A tryptophan sits on a strand of the target, a bacterial PadR family transcriptional regulator, at a site that also includes a proline-bearing loop and several charged side chains.

Target sequence: MKEQNELKKGSTQTLILAVLSDSPSHGYAIAREIERRSASALKMGEGALYPALRALETDGFISSAWEVQISGPARKVYTLTGKGHGELARQRSAWQKFSDAVNSVIGGAPHGQPT

The starting design is a helical minibinder of 94 residues: DEKLEIRREVLEEIRELAEELKELAEEEEEKHHHHGKVSEEMMEAGKNKVKNAKIVIKSAAKYPDYTDKSYIDELKSFREDIKDAIEEIKKAAQ

Computed backbone of the complex, before any changes:
Amino acid sequence: MKEQNELKKGSTQTLILAVLSDSPSHGYAIAREIERRSASALKMGEGALYPALRALETDGFISSAWEVQISGPARKVYTLTGKGHGELARQRSAWQKFSDAVNSVIGGAPHGQPT
Amino acid sequence: DEKLEIRREVLEEIRELAEELKELAEEEEEKHHHHGKVSEEMMEAGKNKVKNAKIVIKSAAKYPDYTDKSYIDELKSFREDIKDAIEEIKKAAQ
Repeated sequence: MKEQNELKKGSTQTLILAVLSDSPSHGYAIAREIERRSASALKMGEGALYPALRALETDGFISSAWEVQISGPARKVYTLTGKGHGELARQRSAWQKFSDAVNSVIGGAPHGQPT
Repeated sequence: DEKLEIRREVLEEIRELAEELKELAEEEEEKHHHHGKVSEEMMEAGKNKVKNAKIVIKSAAKYPDYTDKSYIDELKSFREDIKDAIEEIKKAAQ
């Protein structure tokens, strides 16, 4: 069974920002939360996760710190920055506009034919 | 066992790279006071990675059998962060 779980670069970053907007988290927990929220329709491979996190941190949308844990070794915990909150809001708005436009067409035509 | 070996190798690489970064940052800090080209921001970022590497190594030693894939992946990513910091400082110092 092949799911449509391939993530575009921009979509991956937006999903990470959305998860972090609810709470700080380490990287694998972010990926699992994306899978949980999407009912496993969106899966993030290890090859996509950490490059996206590094890019977001470089751009100042997230920050990270190695935090000592109650149990287990220190983990890298990511937190959404103020700039990151702004970027997420921008991305949510853009997606809403795009989604509304697509839904208007789909309701009038099958398989991507605009009417 | 395979995961334990990978964990051991990555942690050893982090230790070695952090020592290299520490030495590099100390050398460039001396030049900074005497006409160094590496920015204070870059030097401070390097020192912060060295501090974090000490935290990572010390905490890992307390849990020698901890091999969760997510943890090993985080270690590999951190190794690359340290490599990048070393290369960035070396390029700026040319």

Every structure and outcome here reflects a computed view of the interface, not a laboratory measurement. Each trial mutates the baseline, the best binder so far, and its mutations carry forward only if they improve on it.

## Trial 1

Binder I55 grazes target A74. Binder E74 pairs with target R75, touches Y50 and hydrogen-bonds to the K76 backbone, while binder D81 pairs with target R54 and K76. Is I55→T + E74→F + D81→E bad news?

Yes, predicted binding suffers greatly. No reliable pose emerges, so the new contacts are unknown. Losing the E74 carboxylate is a plausible cause, though it is not isolated here.

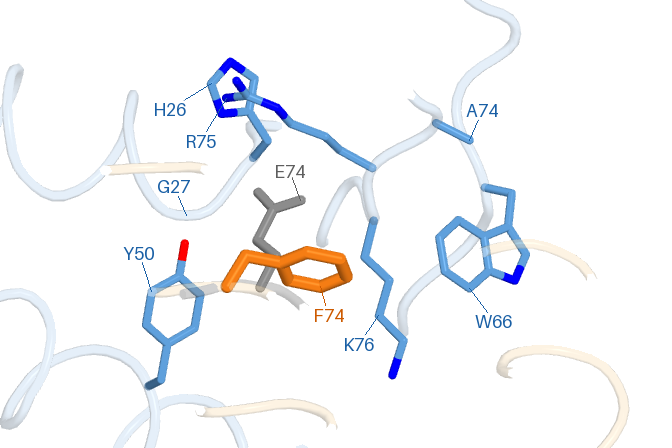
E74→F, with the old side chain gray, the new one orange, and target residues including Y50, R75 and K76 blue. In every panel, a dashed line is a polar contact in that particular model; the text counts only contacts that most of the models share.

## Trial 2

Binder Y66, in a loop, rests against target P73. Should we worry that Y66→D might wreck binding?

No, it seems to leave predicted binding alone. Aspartate still touches the proline, suggesting that this contact does not require an aromatic ring.

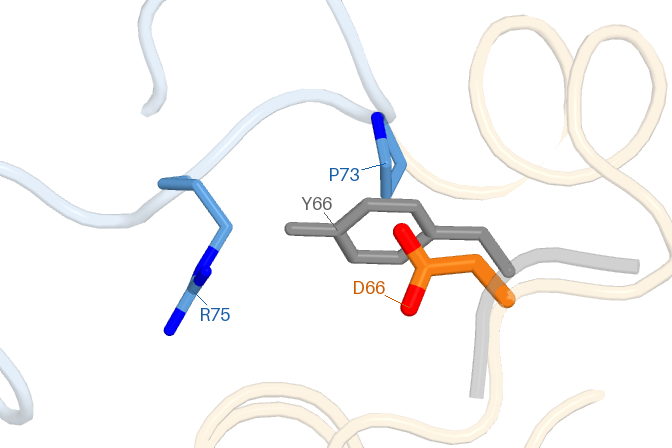
Y66→D beside target P73 and R75.

## Trial 3

Binder K69, on helix 3, forms a salt bridge with target E46. What is the call on K69→D: keep, cut or indifferent?

Indifferent; modelled binding is flat. Aspartate makes no lasting target contact, so the bridge appears dispensable.

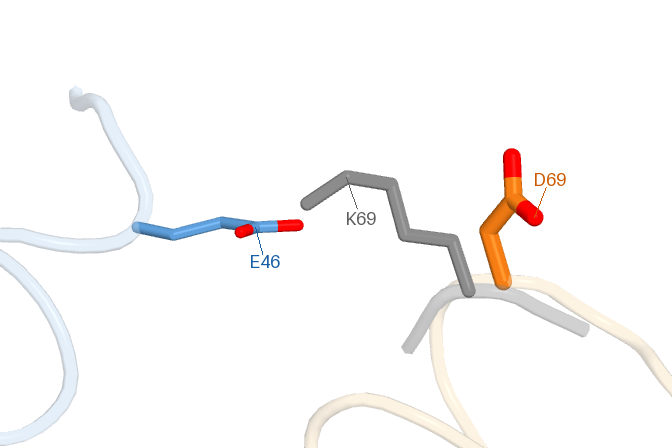
K69→D with target E46.

## Trial 4

Binder F78, on helix 3, lies against the site's tryptophan, target W66. Does F78→Q weaken or strengthen binding?

It strengthens predicted binding and enters the baseline. Glutamine still lies against W66 and adds a hydrogen bond to it, while binder S77 gains one to target K76. Tryptophan has polar groups as well as a greasy face, which may explain why an amide suits it.

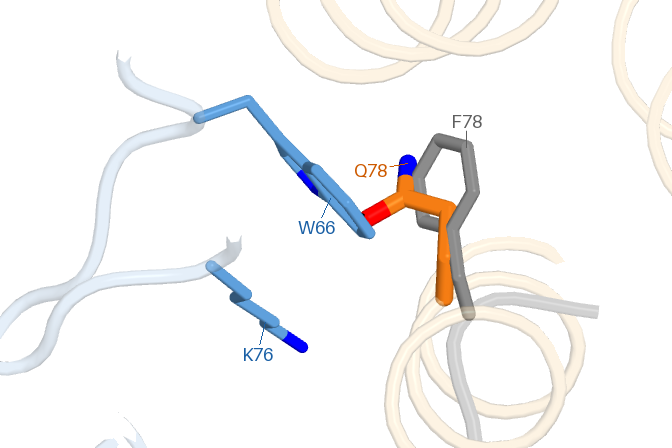
F78→Q beside target W66 and K76.

## Trial 5

Binder N52, on helix 2, touches target W66. Binder E74 meets target W66, R75 and K76, and binder D84 brushes target R54. Does N52→D + E74→R + D84→T spell trouble?

Yes, computed binding suffers. Binder D52 keeps its contact and T84 has no steady partner. Binder R74 lies against target Y50 and W66 without the old salt bridge or backbone bond. A positive charge near target R75 is probably unwelcome, though the other mutations may contribute.

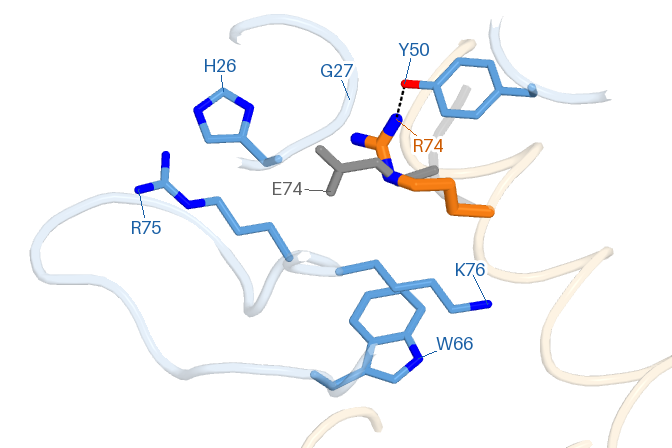
E74→R among target Y50, W66, R75 and K76.

## Trial 6

Binder E41 has no steady target contact, V56 touches target W66, and binder S77 touches target Y50 and hydrogen-bonds to K76. Is there reason to fear E41→D + V56→A + S77→N?

No, it is expected to enhance binding, and all three mutations join the baseline. Binder N77 lies against target Y50 and R54 and hydrogen-bonds to R54 and Y78. Binder A56 still touches target W66, now joined by binder I55 and L75, and binder N52 bonds to that tryptophan's backbone. Binder D41 stays out of contact. The smaller alanine may let the helices settle closer while asparagine extends the polar network, but neither effect is isolated.

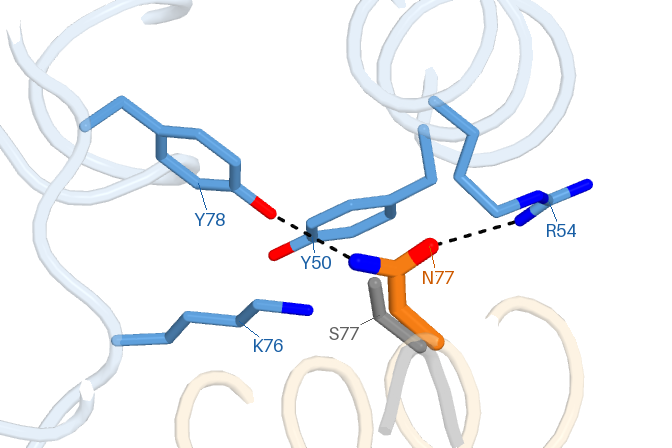
S77→N among target Y50, R54, K76 and Y78.

## Trial 7

Binder A45, on helix 2, makes no lasting contact with the target. Is A45→Y one to keep, cut or shrug at?

Shrug; predicted binding is flat. Tyrosine only skims target T58, probably burying too little surface to matter. A new salt bridge between binder K49 and target E57 brings no evident gain.

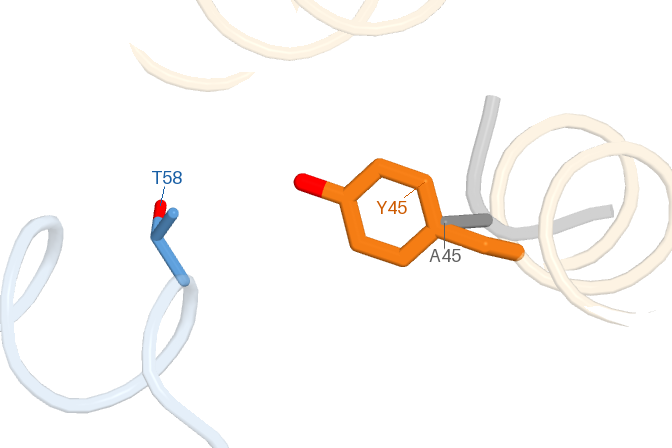
A45→Y near target T58.

## Trial 8

Binder E74, on helix 3, pairs with target R75 and hydrogen-bonds to H26 and the K76 backbone. Does E74→D loosen or tighten binding?

Neither; it is steady in the prediction. Aspartate loses the bond to target H26 and touches W66, but preserves the salt bridge and backbone bond. A shorter acid apparently does the same main job.

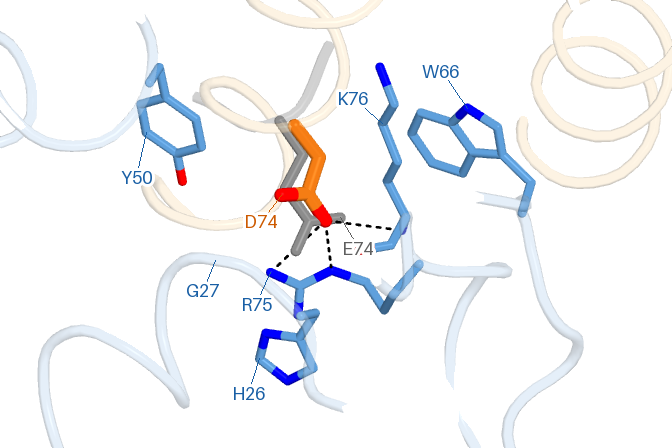
E74→D among target H26, W66, R75 and K76.

## Trial 9

Binder Y66 touches target P73, and binder E80 touches target R54. Binder S70 sits against target Y28 and hydrogen-bonds to R75. Is Y66→F + S70→Q + E80→Y bad news?

Yes, modelled binding suffers. All three keep their packing partners, but binder Q70 lacks the bond to target R75. That loss may contribute, although the contacts do not single out a cause.

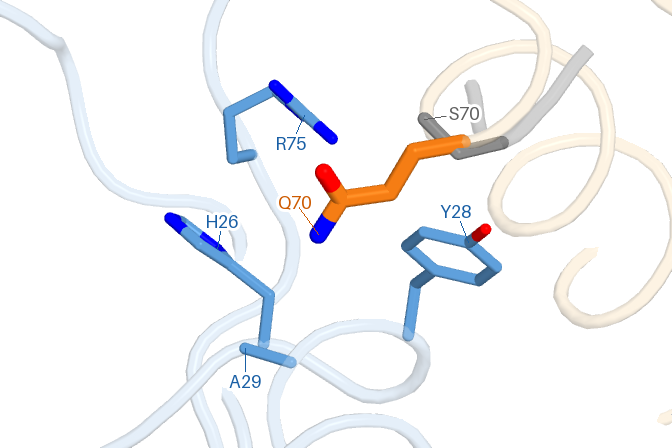
S70→Q near target H26, Y28 and R75.

## Trial 10

Binder Y63 covers target G72 and P73, binder L75 touches target W66, and binder D81 pairs with target K76 near E57. Should Y63→H + L75→E + D81→E worry us?

Yes, binding is predicted to worsen. Binder H63 and E81 preserve the old contacts, but E75 lets go of target W66, and binder N52 and Q78 lose their hydrogen bonds to it. Trading leucine for a charge may unsettle the tryptophan's surroundings, though it is not tested alone.

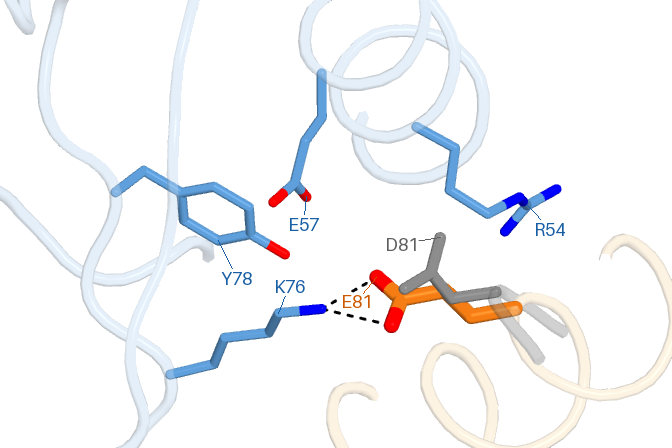
D81→E among target R54, E57 and K76.

## Trial 11

Binder S59, on helix 2, nestles against target A74 and hydrogen-bonds to its backbone. What is the verdict on S59→M: keep, cut or indifferent?

Cut; predicted binding worsens sharply. Methionine touches A74 but cannot replace the hydroxyl's bond. Binder N52 also loses its bond to target W66, and binder L75 its contact there, suggesting that the added bulk disturbs the wider fit.

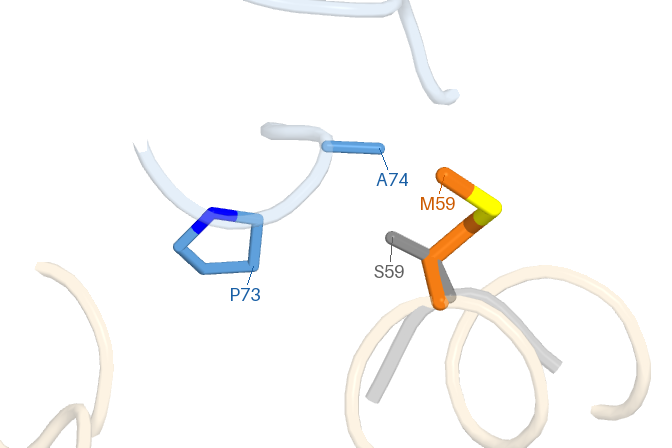
S59→M beside target P73 and A74.

## Trial 12

Binder D84, on helix 3, forms a salt bridge with target R54. Does D84→F weaken or strengthen binding?

Neither; computed binding holds steady. Phenylalanine leans on the arginine while binder D81 takes over the salt bridge, which may offset the loss.

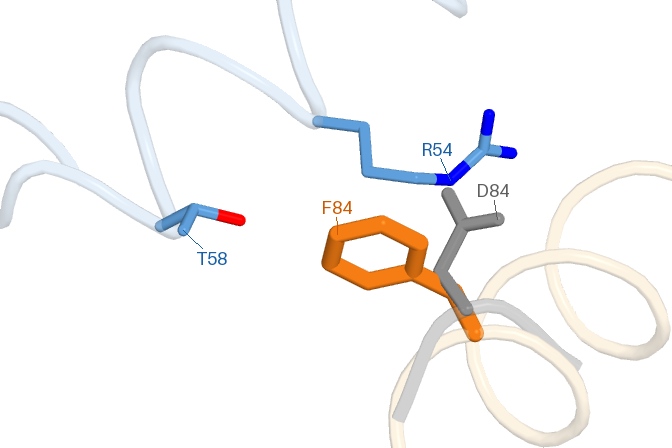
D84→F near target R54 and T58.

## Trial 13

Three binder amides hydrogen-bond to the target: N52 to the W66 backbone, N77 to R54 and Y78, and Q78 to W66 and K76. Is N52→F + N77→E + Q78→F bad for binding?

Yes, it suffers in the prediction. Both phenylalanines touch target W66 and binder E77 pairs with target R54, but the amides' bonds are gone. Greasy contact and a new charge pair seem poor substitutes for that network.

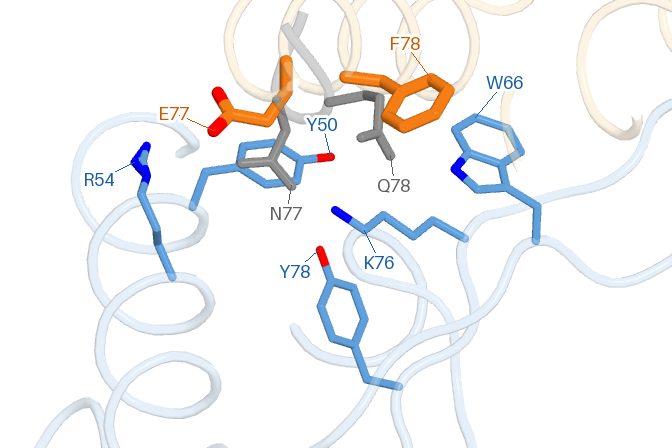
N77→E + Q78→F among target R54, W66, K76 and Y78.

## Trial 14

Binder Y66 and Y71 both touch target P73. The latter also meets target R75, the salt-bridge partner of binder E74. Should we fear that Y66→F + Y71→Q + E74→Q wrecks binding?

Yes, binding is predicted to worsen greatly. Binder F66 and Q71 still reach the proline, but Q71 leaves the arginine. Binder Q74 bonds to the target backbone at A74 and K76 yet forms no salt bridge. A looser hold on target R75 is a likely reason.

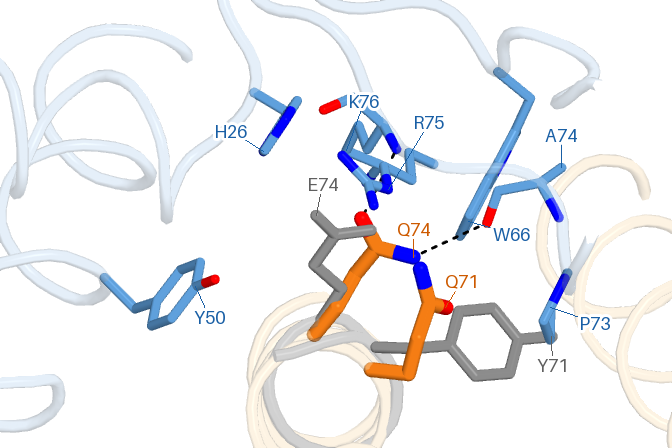
Y71→Q + E74→Q near target P73, A74, R75 and K76.

## Trial 15

Binder E74 engages target H26, R75 and the K76 backbone. How should we call E74→N: keep, cut or indifferent?

Cut; modelled binding falls steeply. Asparagine keeps the backbone bond and touches target W66, much as aspartate does in trial 8, but has no salt bridge. Since the two are nearly the same size, the missing negative charge is the likeliest cause.

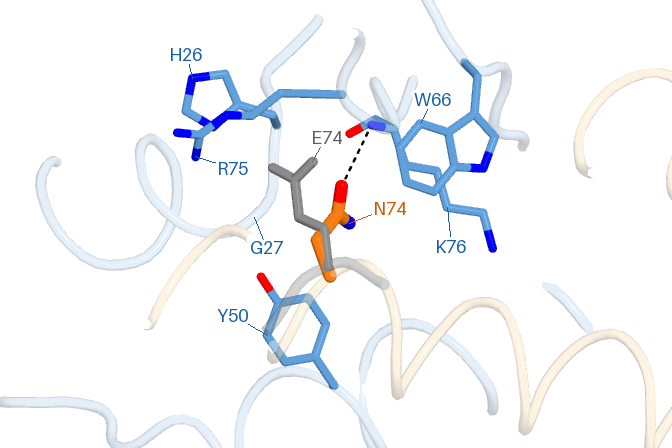
E74→N among target H26, W66, R75 and K76.

## Trial 16

Binder A56 touches target W66, binder S59 bonds to the target's A74 backbone, and binder Y71 rests on target P73 and R75. Does A56→L + S59→V + Y71→E weaken or strengthen binding?

It greatly weakens predicted binding. Binder L56 still meets the tryptophan, while V59 and E71 touch only the proline. The serine's bond disappears, as does binder E74's bond to the target backbone. Crowding and the missing hydroxyl may both contribute, but the blame cannot be apportioned.

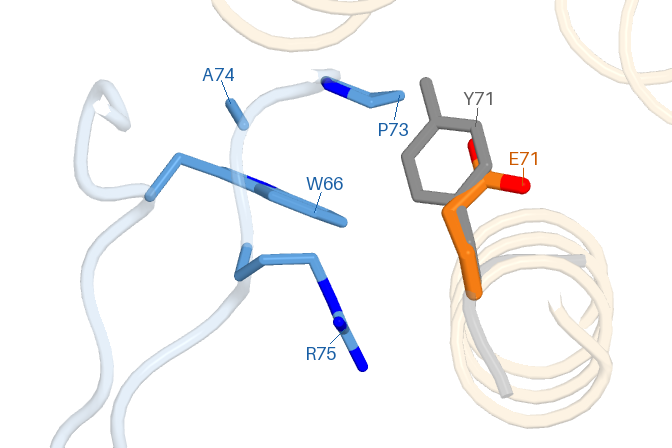
Y71→E near target P73, A74 and R75.

## Trial 17

Binder Y63 bonds to the target's G72 backbone, binder Y66 touches target P73, and binder S70 bonds to target R75. Is Y63→M + Y66→W + S70→D cause for concern?

No, computed binding seems undisturbed. Binder M63 and W66 both cover target G72 and P73, without the backbone bond. Binder D70 forms a salt bridge with target R75, perhaps compensating as binder Y71 slips off that arginine.

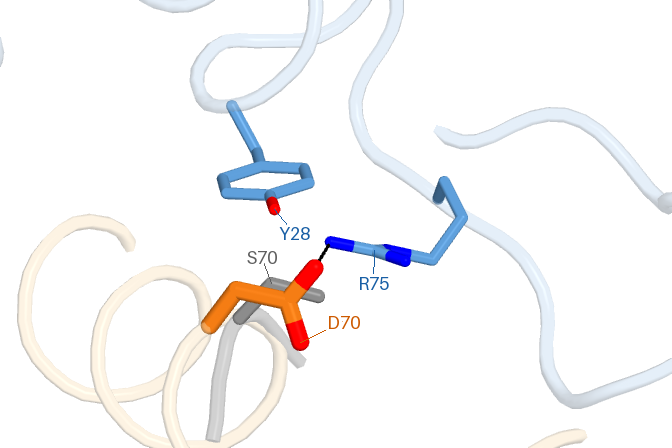
S70→D beside target Y28 and R75.

## Trial 18

Binder S70 bonds to target R75, binder D73 sits near the like charge of target E46, and binder N77 bonds to target R54 and Y78. Is S70→H + D73→N + N77→S bad news?

No, the predicted news is neutral. Binder H70 loses the arginine bond, N73 gains a bond to target E46, and binder S77 bonds to target K76 and Y78. Relief from charge repulsion may balance the losses.

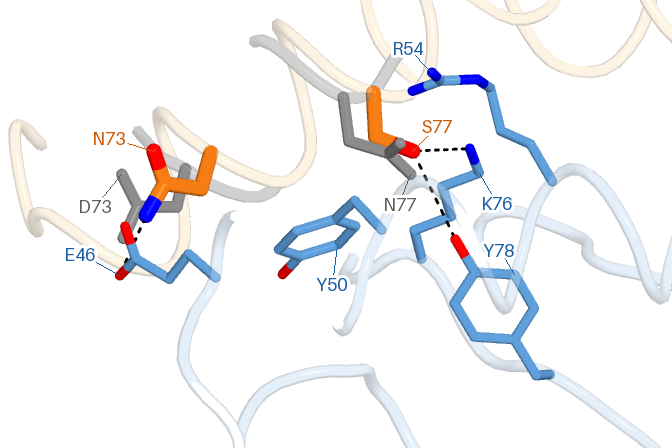
D73→N + N77→S among target E46, Y50, R54, K76 and Y78.

## What the target wants

The best design carries E41→D + V56→A + S77→N + F78→Q, from trials 4 and 6. It is predicted to bind far better than the start, with a confidently modelled interface.

Final sequence: DEKLEIRREVLEEIRELAEELKELAEEEEEKHHHHGKVSEDMMEAGKNKVKNAKIAIKSAAKYPDYTDKSYIDELKNQREDIKDAIEEIKKAAQ

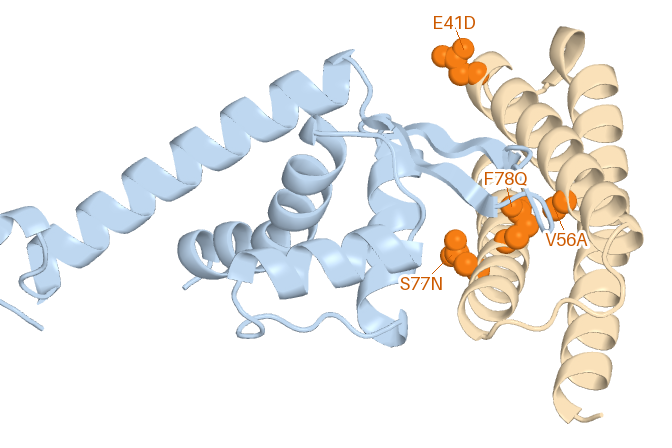
The final complex, with the target pale blue, the binder pale orange and the side chains that differ from the start as orange spheres.

The predictions most clearly favor an acid at binder position 74, either glutamate or aspartate, to pair with target R75 and bond to the K76 backbone. They also favor a small hydrogen-bonding serine at binder position 59, against the target's A74 backbone.

Around target W66, they prefer glutamine to phenylalanine at binder position 78. Combined mutations give more tentative support to nonpolar I55, A56 and L75 and the amide N52 on the binder's side of that contact, and to binder N77 facing target R54 and Y78. Binder positions 45, 66, 69 and 84 tolerate the single changes tried. The changes to avoid, as modelled, are removing the negative charge at 74, adding bulk at 59 and, less certainly, placing a charge at 75 or trading away the hydrogen-bonding amides together.